User: How can an antibody grip a site that mixes exposed strands and hydrophobic side chains with a helix bearing both acids and bases? The target is a DUF6968 domain-containing protein from Gammaproteobacteria.

Target: MMPKIEEVRDIIATRELVYISSSGEREKATIEIGKPYQIENEAYVCPYRVGSLSYEHIYGSVGIDSFQALELSLKTMEAELIYWVRKKGGSFEFLGEPGTGLEKNA

Starting Fv: VH: EVQLLESGGGLVQPGGSLRLSCAASGFYFRLAYMAWVRQAPGKGLEWVSRILSIFNDIHYADSVKGRFTISRDNSKNTLYLQMNSLRAEDTAVYYCAGTDWPAINIVSGNLETYSDHWGQGTLVTVSS VL: DIQMTQSPSSLSASVGDRVTITCRASQSVDDYLAWYQQKPGKAPKLLIYKDIFLHTGVPSRFSGSGSGTEFSLTISGLQPDDFATYYCQQTKSDPYTFGQGTKVEIK

The two are predicted to dock like this:
Amino acid sequence: MMPKIEEVRDIIATRELVYISSSGEREKATIEIGKPYQIENEAYVCPYRVGSLSYEHIYGSVGIDSFQALELSLKTMEAELIYWVRKKGGSFEFLGEPGTGLEKNA
Amino acid sequence: EVQLLESGGGLVQPGGSLRLSCAASGFYFRLAYMAWVRQAPGKGLEWVSRILSIFNDIHYADSVKGRFTISRDNSKNTLYLQMNSLRAEDTAVYYCAGTDWPAINIVSGNLETYSDHWGQGTLVTVSS
Amino acid sequence: DIQMTQSPSSLSASVGDRVTITCRASQSVDDYLAWYQQKPGKAPKLLIYKDIFLHTGVPSRFSGSGSGTEFSLTISGLQPDDFATYYCQQTKSDPYTFGQGTKVEIK
């Protein structure tokens, strides 16, 4: 098994969201994606974090190169945000509109 | 197009040995999660063994530990299952299955995956 | 090992029916659950991964729900192609165990 990652280093992109709890409380949420890095002679990991004060999930996708690791992490982070809403309730806003903006990704 | 093709099944006596092969094509074999899953006649699916190729990370079901060995040859894009000390209850169709884009949760260290590609299976019969 | 228990073991239904198959885990598997369809003499096919996500090419009449220890596969508007055996599989921790299967038959 891979060594565990406790934090995302070398952040290359971020997005700020508003998480609105089921009770209507609003808090800042962030998406942070880190620079893909090599973990084996031929493999790369792209780490990312989704979280707020009340929730945090750090994840990392493995790819054959840094491009693929990044691509896979972008796909999995959308799923993690969907999972957050399913588990905790509530909703997200991005730029004042419902959603995360990731729904437009192809 | 991805193809997984099993071979090496057949009839063998209890206590005997058999080696299964799974040839992969159209598949990024070096990074793959691959598994052997078996199905006894008229029964459900039973997970047998898996390998995460990038780390040579291997696990077995308790029912086969010490008797079966999963391995791979990256130069031939081939997965193997060496089955020793075979028993009547090992009679099944053996499927090679997996994905070449495994999801790995590097924070927890857990391999979180599912099989989007399956071979057609090879029958192993263990009978006197 | 995490035990996966499906119910019912079999069901009979007509084309157009809505059917629901359930899967219970002996401990939490979070959302790491997959559903497979298998027809006689054929290899299984992946339907749903990570609880709710349809695999490429799977019709939208299939849907997954649940979390933790309780999961469901729903087929809305059953079609002739859907008469098969369905398996859940937990994919959280080794060994990646399957449920015992649910056979969906023509009424």
């Amino acid at each position: 098994m891979m060594p565990k990652i406790e934090e995302v280093r070398d952040i290359i992109a971020t997005r700020e969201l508003v998480y609105i709890s089921s009770s209507g409380e609003r808090e800042k949420a962030t998406i942070e994606i880190g620079k893909p890095y090599q973990i084996e002679n031929e493999a790369y990991v792209c780490p990312y974090r989704v979280g707020s004060l009340s929730y945090e999930h750090i994840y990392g996708s493995v790819g054959i190169d840094s491009f693929q690791a990044l691509e896979l992490s972008l796909k999995t982070m959308e799923a993690e945000l969907i999972y957050w809403v399913r588990k905790k309730g509530g909703s997200f806003e991005f730029l004042g509109e419902p959603g995360t903006g990731l729904e437009k990704n192809a | 197009e991805v193809q997984l093709l099993e071979s090496g099944g057949g009839l063998v006596q209890p206590g005997g040995s058999l080696r299964l092969s799974c040839a992969a094509s159209g598949f990024y074999f070096r990074l793959a999660y691959m598994a052997w899953v078996r199905q006894a006649p008229g029964k459900g699916l039973e997970w047998v063994s898996r390998i995460l190729s990038i780390f040579n990370d291997i696990h077995y079901a308790d029912s086969v530990k010490g008797r079966f060995t999963i391995s791979r040859d990256n130069s031939k894009n081939t997965l193997y299952l060496q089955m020793n000390s075979l028993r009547a209850e090992d009679t099944a169709v053996y499927y090679c299955a997996g994905t070449d884009w495994p999801a790995i949760n590097i924070v927890s260290g857990n391999l979180e995956t599912y099989s989007d590609h399956w071979g057609q299976g090879t029958l192993v019969t263990v009978s006197s | 090992d995490i035990q996966m228990t499906q119910s019912p073991s079999s069901l009979s239904a007509s084309v157009g029916d809505r059917v629901t198959i359930t899967c219970r885990a002996s401990q939490s598997v979070d959302d790491y659950l997959a559903w497979y369809q298998q027809k006689p003499g054929k290899a299984p096919k992946l339907l749903i991964y990570k609880d709710i996500f349809l695999h490429t090419g799977v019709p939208s009449r299939f849907s997954g729900s649940g979390s933790g220890t309780e999961f469901s596969l729903t087929i809305s508007g059953l079609q002739p192609d859907d008469f098969a055996t369905y398996y859940c599989q937990q994919t959280k921790s080794d060994p990646y165990t399957f449920g015992q299967g649910t056979k969906v038959e023509i009424k």

Advisor: It has to cover nonpolar surface while finding partners for the polar groups it buries. Every structure and outcome here is a model's prediction, plausible but unmeasured. Numbering is sequential along each chain; antibody residues are marked VH or VL, and unmarked ones are the target's.

User: Is binding better after VH G109→R, VH E112→D and VL D51→K, or not?

Advisor: Not. It's predicted to be worse. Neither VH position has a steady contact beforehand, while VL D51 forms a salt bridge with R86. Lysine might repel that arginine, but the variant cannot be placed reliably, and no single substitution can be blamed.

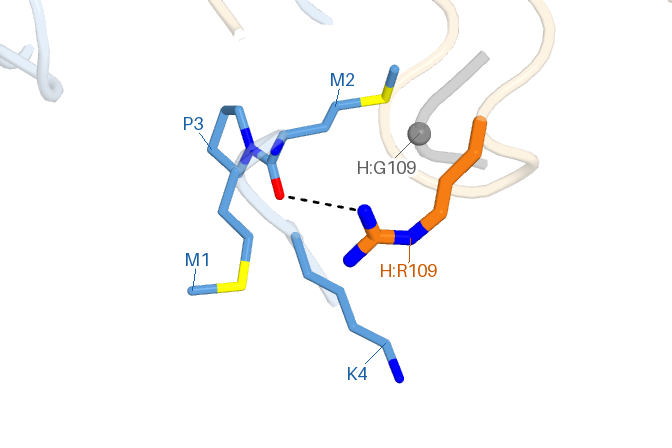
VH G109→R is shown with target M1, M2, P3 and K4, the old side chain gray, the new orange and the target blue. These views use one predicted model apiece and draw its polar contacts as dashes; the description keeps to bonds found in a majority of the models.

User: Does the VH A103→V variant hold on more tightly?

Advisor: Seemingly not; its predicted grip stays similar. In CDR-H3, valine reaches T76 where alanine has no steady partner, but that brings no clear benefit, so alanine stays.

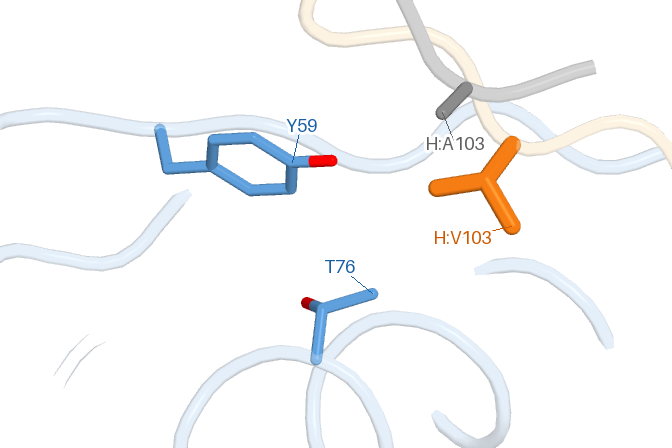
VH A103→V appears with target Y59 and T76.

User: Is VH L31→I likely to harm binding?

Advisor: No, it's predicted to be neutral. Both isomers rest against G63 and I64 from CDR-H1. Despite new contacts elsewhere with M2 and P3, the starting design stands.

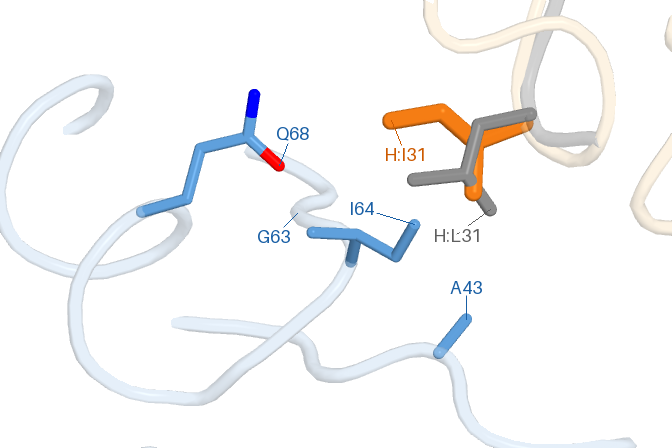
VH L31→I appears with target G63 and I64.

User: Is binding better after VH I104→H, VL D51→N and VL I52→V?

Advisor: No, it's computed to be worse, with no dependable pose. Originally, VH I104 touches M2 and V62, and both VL residues engage R86. A polar ring in a greasy spot or the missing charge could be responsible.

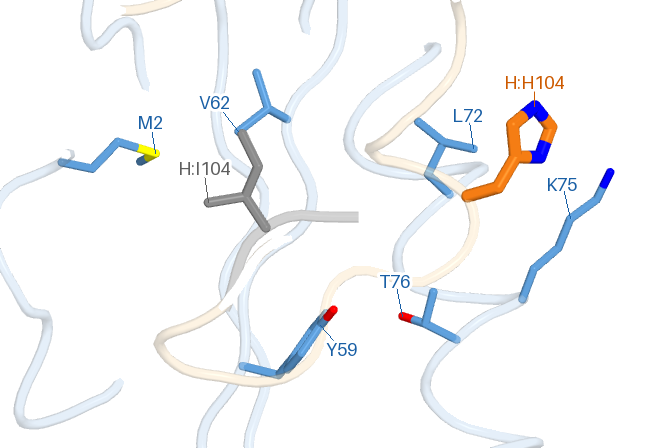
VH I104→H is overlaid on the earlier pose with target M2, Y59 and V62.

User: Do VH F55→Y, VH I106→V and VH V107→I tighten the hold?

Advisor: Seemingly not; the modelled grip is similar, and none is kept. VH Y55 retains M2 and I39 but loses E40. VH V106 trades M2 and V45 for Y59 and a backbone hydrogen bond with I5, while VH I107 still meets I58. These exchanges may cancel.

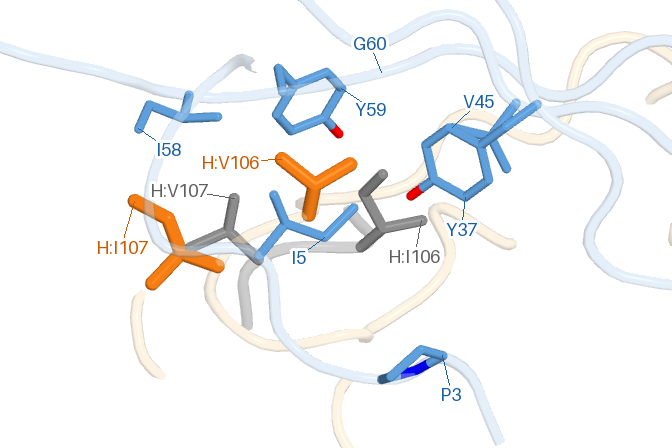
VH I106→V and VH V107→I appear with target I5, I58, Y59 and G60.

User: Is VH P102→L likely to be harmful?

Advisor: No, it's predicted to be beneficial, giving the best design so far. Proline has no steady contact, whereas leucine lies against V62 and hydrogen-bonds with it backbone to backbone. VH I104 gains a similar bond with G60. Proline lacks an amide hydrogen, so replacing it probably lets CDR-H3 pair with the target's strand. That seems to outweigh losses that include the VL D51 bridge to R86.

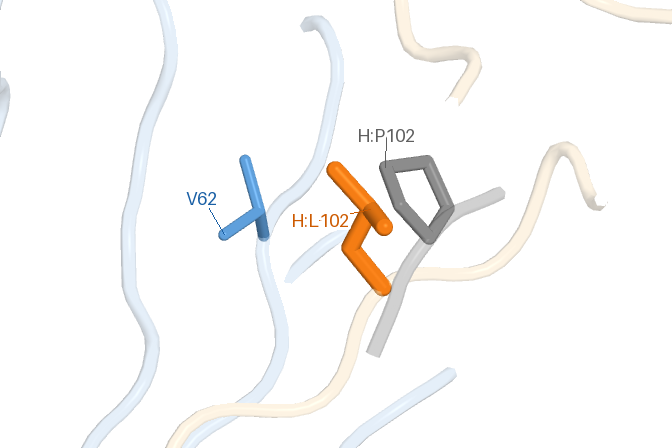
VH P102→L appears with target V62.

User: Is binding better after VH I54→V, VH W101→N and VL I52→V, or not?

Advisor: Not better; it's predicted to be unchanged, so these are dropped. VH V54 gives up packing against A43 and V62, and VH N101 only grazes L72, which tryptophan covers. VL V52 adds a backbone hydrogen bond to R86, perhaps compensating.

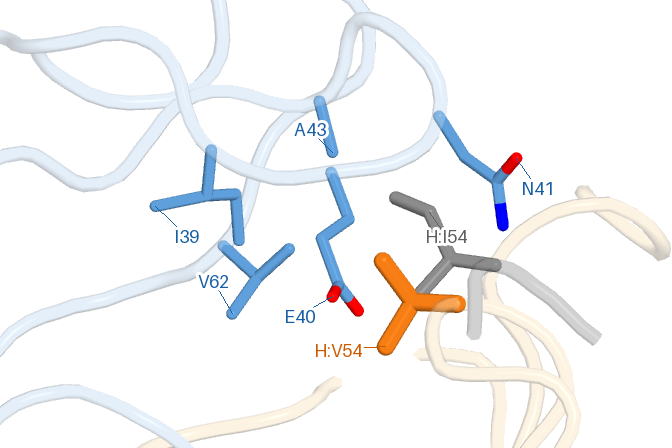
VH I54→V appears with target N41, A43 and V62.

User: Does the VH N105→R variant grip more tightly?

Advisor: Seemingly not; its computed hold is similar, and asparagine stays. Arginine keeps the Y59 contact and adds a salt bridge with E80, but hydrogen bonds to K4 and Y59 disappear elsewhere. The cost of stripping water from the charges may also offset the gain.

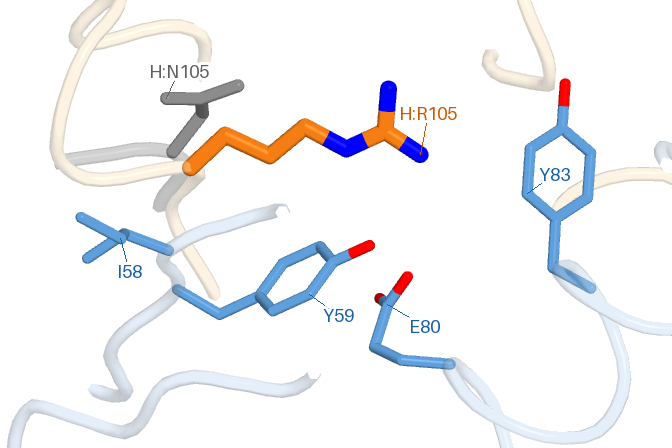
VH N105→R appears with target Y59 and E80.

User: Is VL I52→P likely to harm binding?

Advisor: Yes, it's predicted to be harmful. This CDR-L2 isoleucine leans on Y83 and R86. Proline keeps R86, adding a backbone hydrogen bond, but loses Y83. That loss, or a constrained loop, may explain the decline.

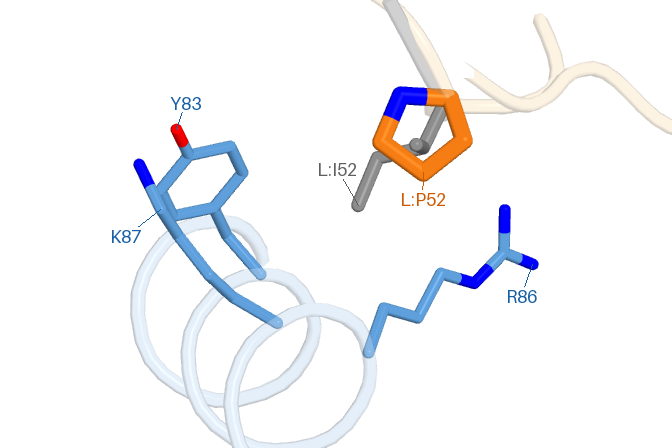
VL I52→P appears with target Y83, R86 and K87.

User: Is binding better after VH Y28→V, VH A103→G and VH I106→T?

Advisor: Not better; the prediction is about level, and none carries forward. VH V28 picks up I64, while VH G103 loses Y59. VH T106 hydrogen-bonds to the I5 backbone but gives up isoleucine's contacts with P47, I58 and Y59. The contacts don't explain why this costs so little.

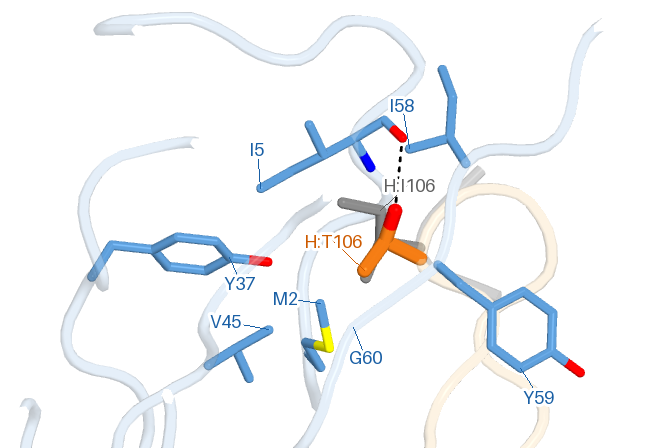
VH I106→T appears with target I5, I58 and Y59.

User: Does the variant with VH L102→Y, VH I106→W and VL I52→L hold on more tightly?

Advisor: Seemingly not; its predicted grip loosens. VH Y102 touches V62 without the backbone bond, VH W106 spreads onto M2, P3 and V45 but loses its backbone bond with I5, and VL L52 leaves Y83. The bulky rings may disturb backbone pairing, though the effects cannot be separated.

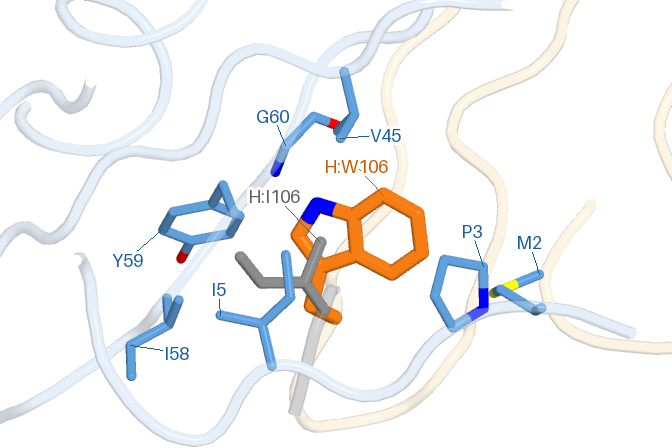
VH I106→W appears with target M2, P3, I5 and V45.

User: Is VH I54→V alone likely to be harmful?

Advisor: No, it's expected to be neutral, and isn't adopted here. The shorter CDR-H2 residue merely brushes A43 and V62 and loses the backbone bond to N41, suggesting those contacts contribute little.

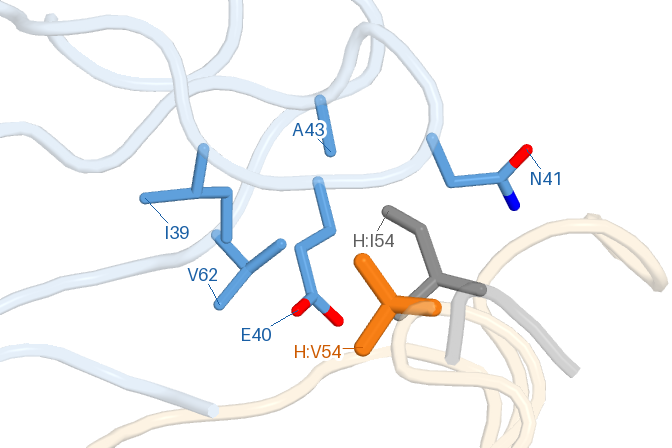
VH I54→V appears with target I39, N41, A43 and V62.

User: Is binding better after VH L31→I, VH I54→V and VL D51→E, or not?

Advisor: Better, yes, by prediction, and all three are kept. VH I31 adds V62 to its G63 and I64 contacts, VH V54 only skims the target, and VL E51 preserves the salt bridge that aspartate by now makes with K87. Both VH substitutions are neutral singly, which hints at glutamate's longer reach or a combined effect, but neither explanation is isolated.

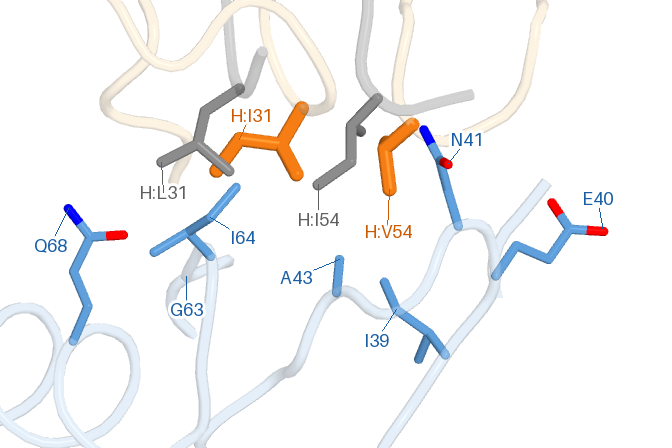
VH L31→I and VH I54→V appear with target N41, A43, G63 and I64.

User: Does VH A103→V tighten the hold in this background?

Advisor: Seemingly yes; predicted binding improves, and valine joins the best design so far. Alanine only grazes G60 and S61, whereas valine settles against Y59, and VL E51 gains a hydrogen bond to Y83. Given the earlier neutral result, the intervening substitutions may have positioned the loop to use a branched, strand-favoring residue.

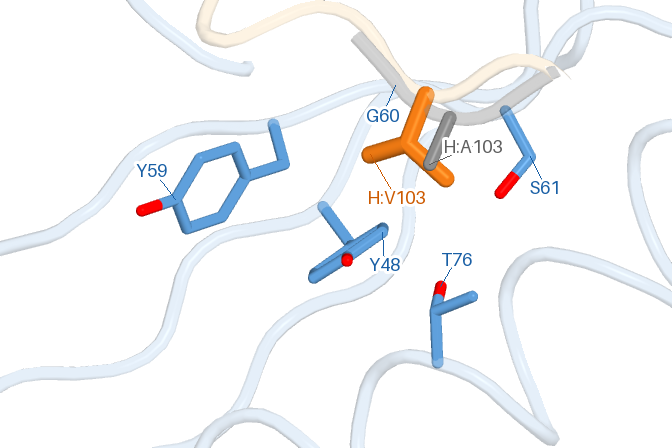
VH A103→V appears with target Y59, G60, S61 and T76.

User: Is VL F53→L likely to harm binding?

Advisor: No, it's predicted to help, and is kept. Phenylalanine covers A79, I82 and Y83, and leucine only Y83. However, VL K50 regains a hydrogen bond to Y59 and VL I52 reaches K87, so the smaller side chain may let CDR-L2 sit better against the helix.

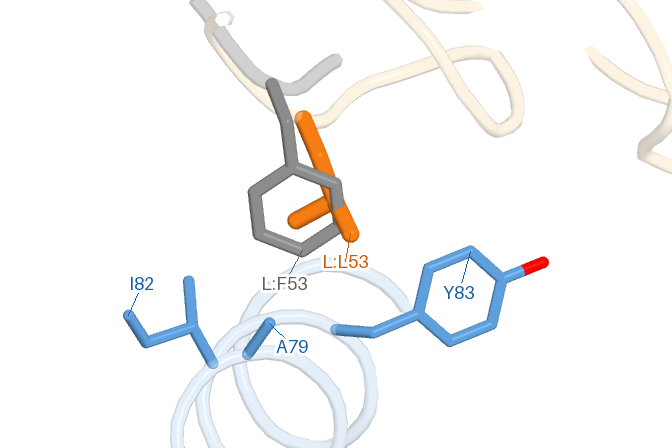
VL F53→L appears with target A79, I82 and Y83.

User: Which design is best overall, and what does this target want?

Advisor: The best combines VH L31→I, VH I54→V, VH P102→L, VH A103→V, VL D51→E and VL F53→L. It is predicted to be far better than the start, with a confidently modelled interface.

Final Fv: VH: EVQLLESGGGLVQPGGSLRLSCAASGFYFRIAYMAWVRQAPGKGLEWVSRILSVFNDIHYADSVKGRFTISRDNSKNTLYLQMNSLRAEDTAVYYCAGTDWLVINIVSGNLETYSDHWGQGTLVTVSS VL: DIQMTQSPSSLSASVGDRVTITCRASQSVDDYLAWYQQKPGKAPKLLIYKEILLHTGVPSRFSGSGSGTEFSLTISGLQPDDFATYYCQQTKSDPYTFGQGTKVEIK

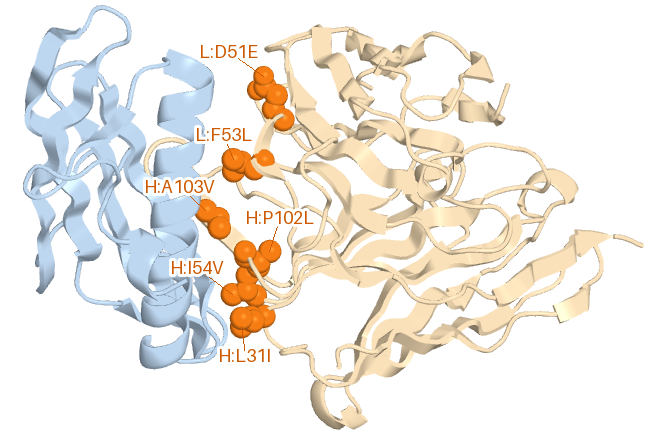
The final complex shows the target in pale blue, the antibody in pale orange and the changed side chains as orange spheres.

The predictions favor a CDR-H3 that pairs its backbone with the target's strand: VH L102 with V62, VH I104 with G60 and VH I106 with I58. Medium-sized aliphatic side chains suit this stretch, including VH V103 against Y59 and T76, although VH 106 also tolerates threonine in one combination. Nearby, hydrophobic VH I31 covers V62 through I64.

Along the helix, they favor complementary charges, VL K50 for E80 and VL E51 for K87, with aliphatic VL I52 and VL L53 against Y83.

They argue against proline at VH 102 or VL 52. Less certainly, since these come only in combinations, they disfavor large aromatics at VH 102 and VH 106, histidine at VH 104, and removing the acid at VL 51. An added contact or salt bridge alone does not ensure better predicted binding.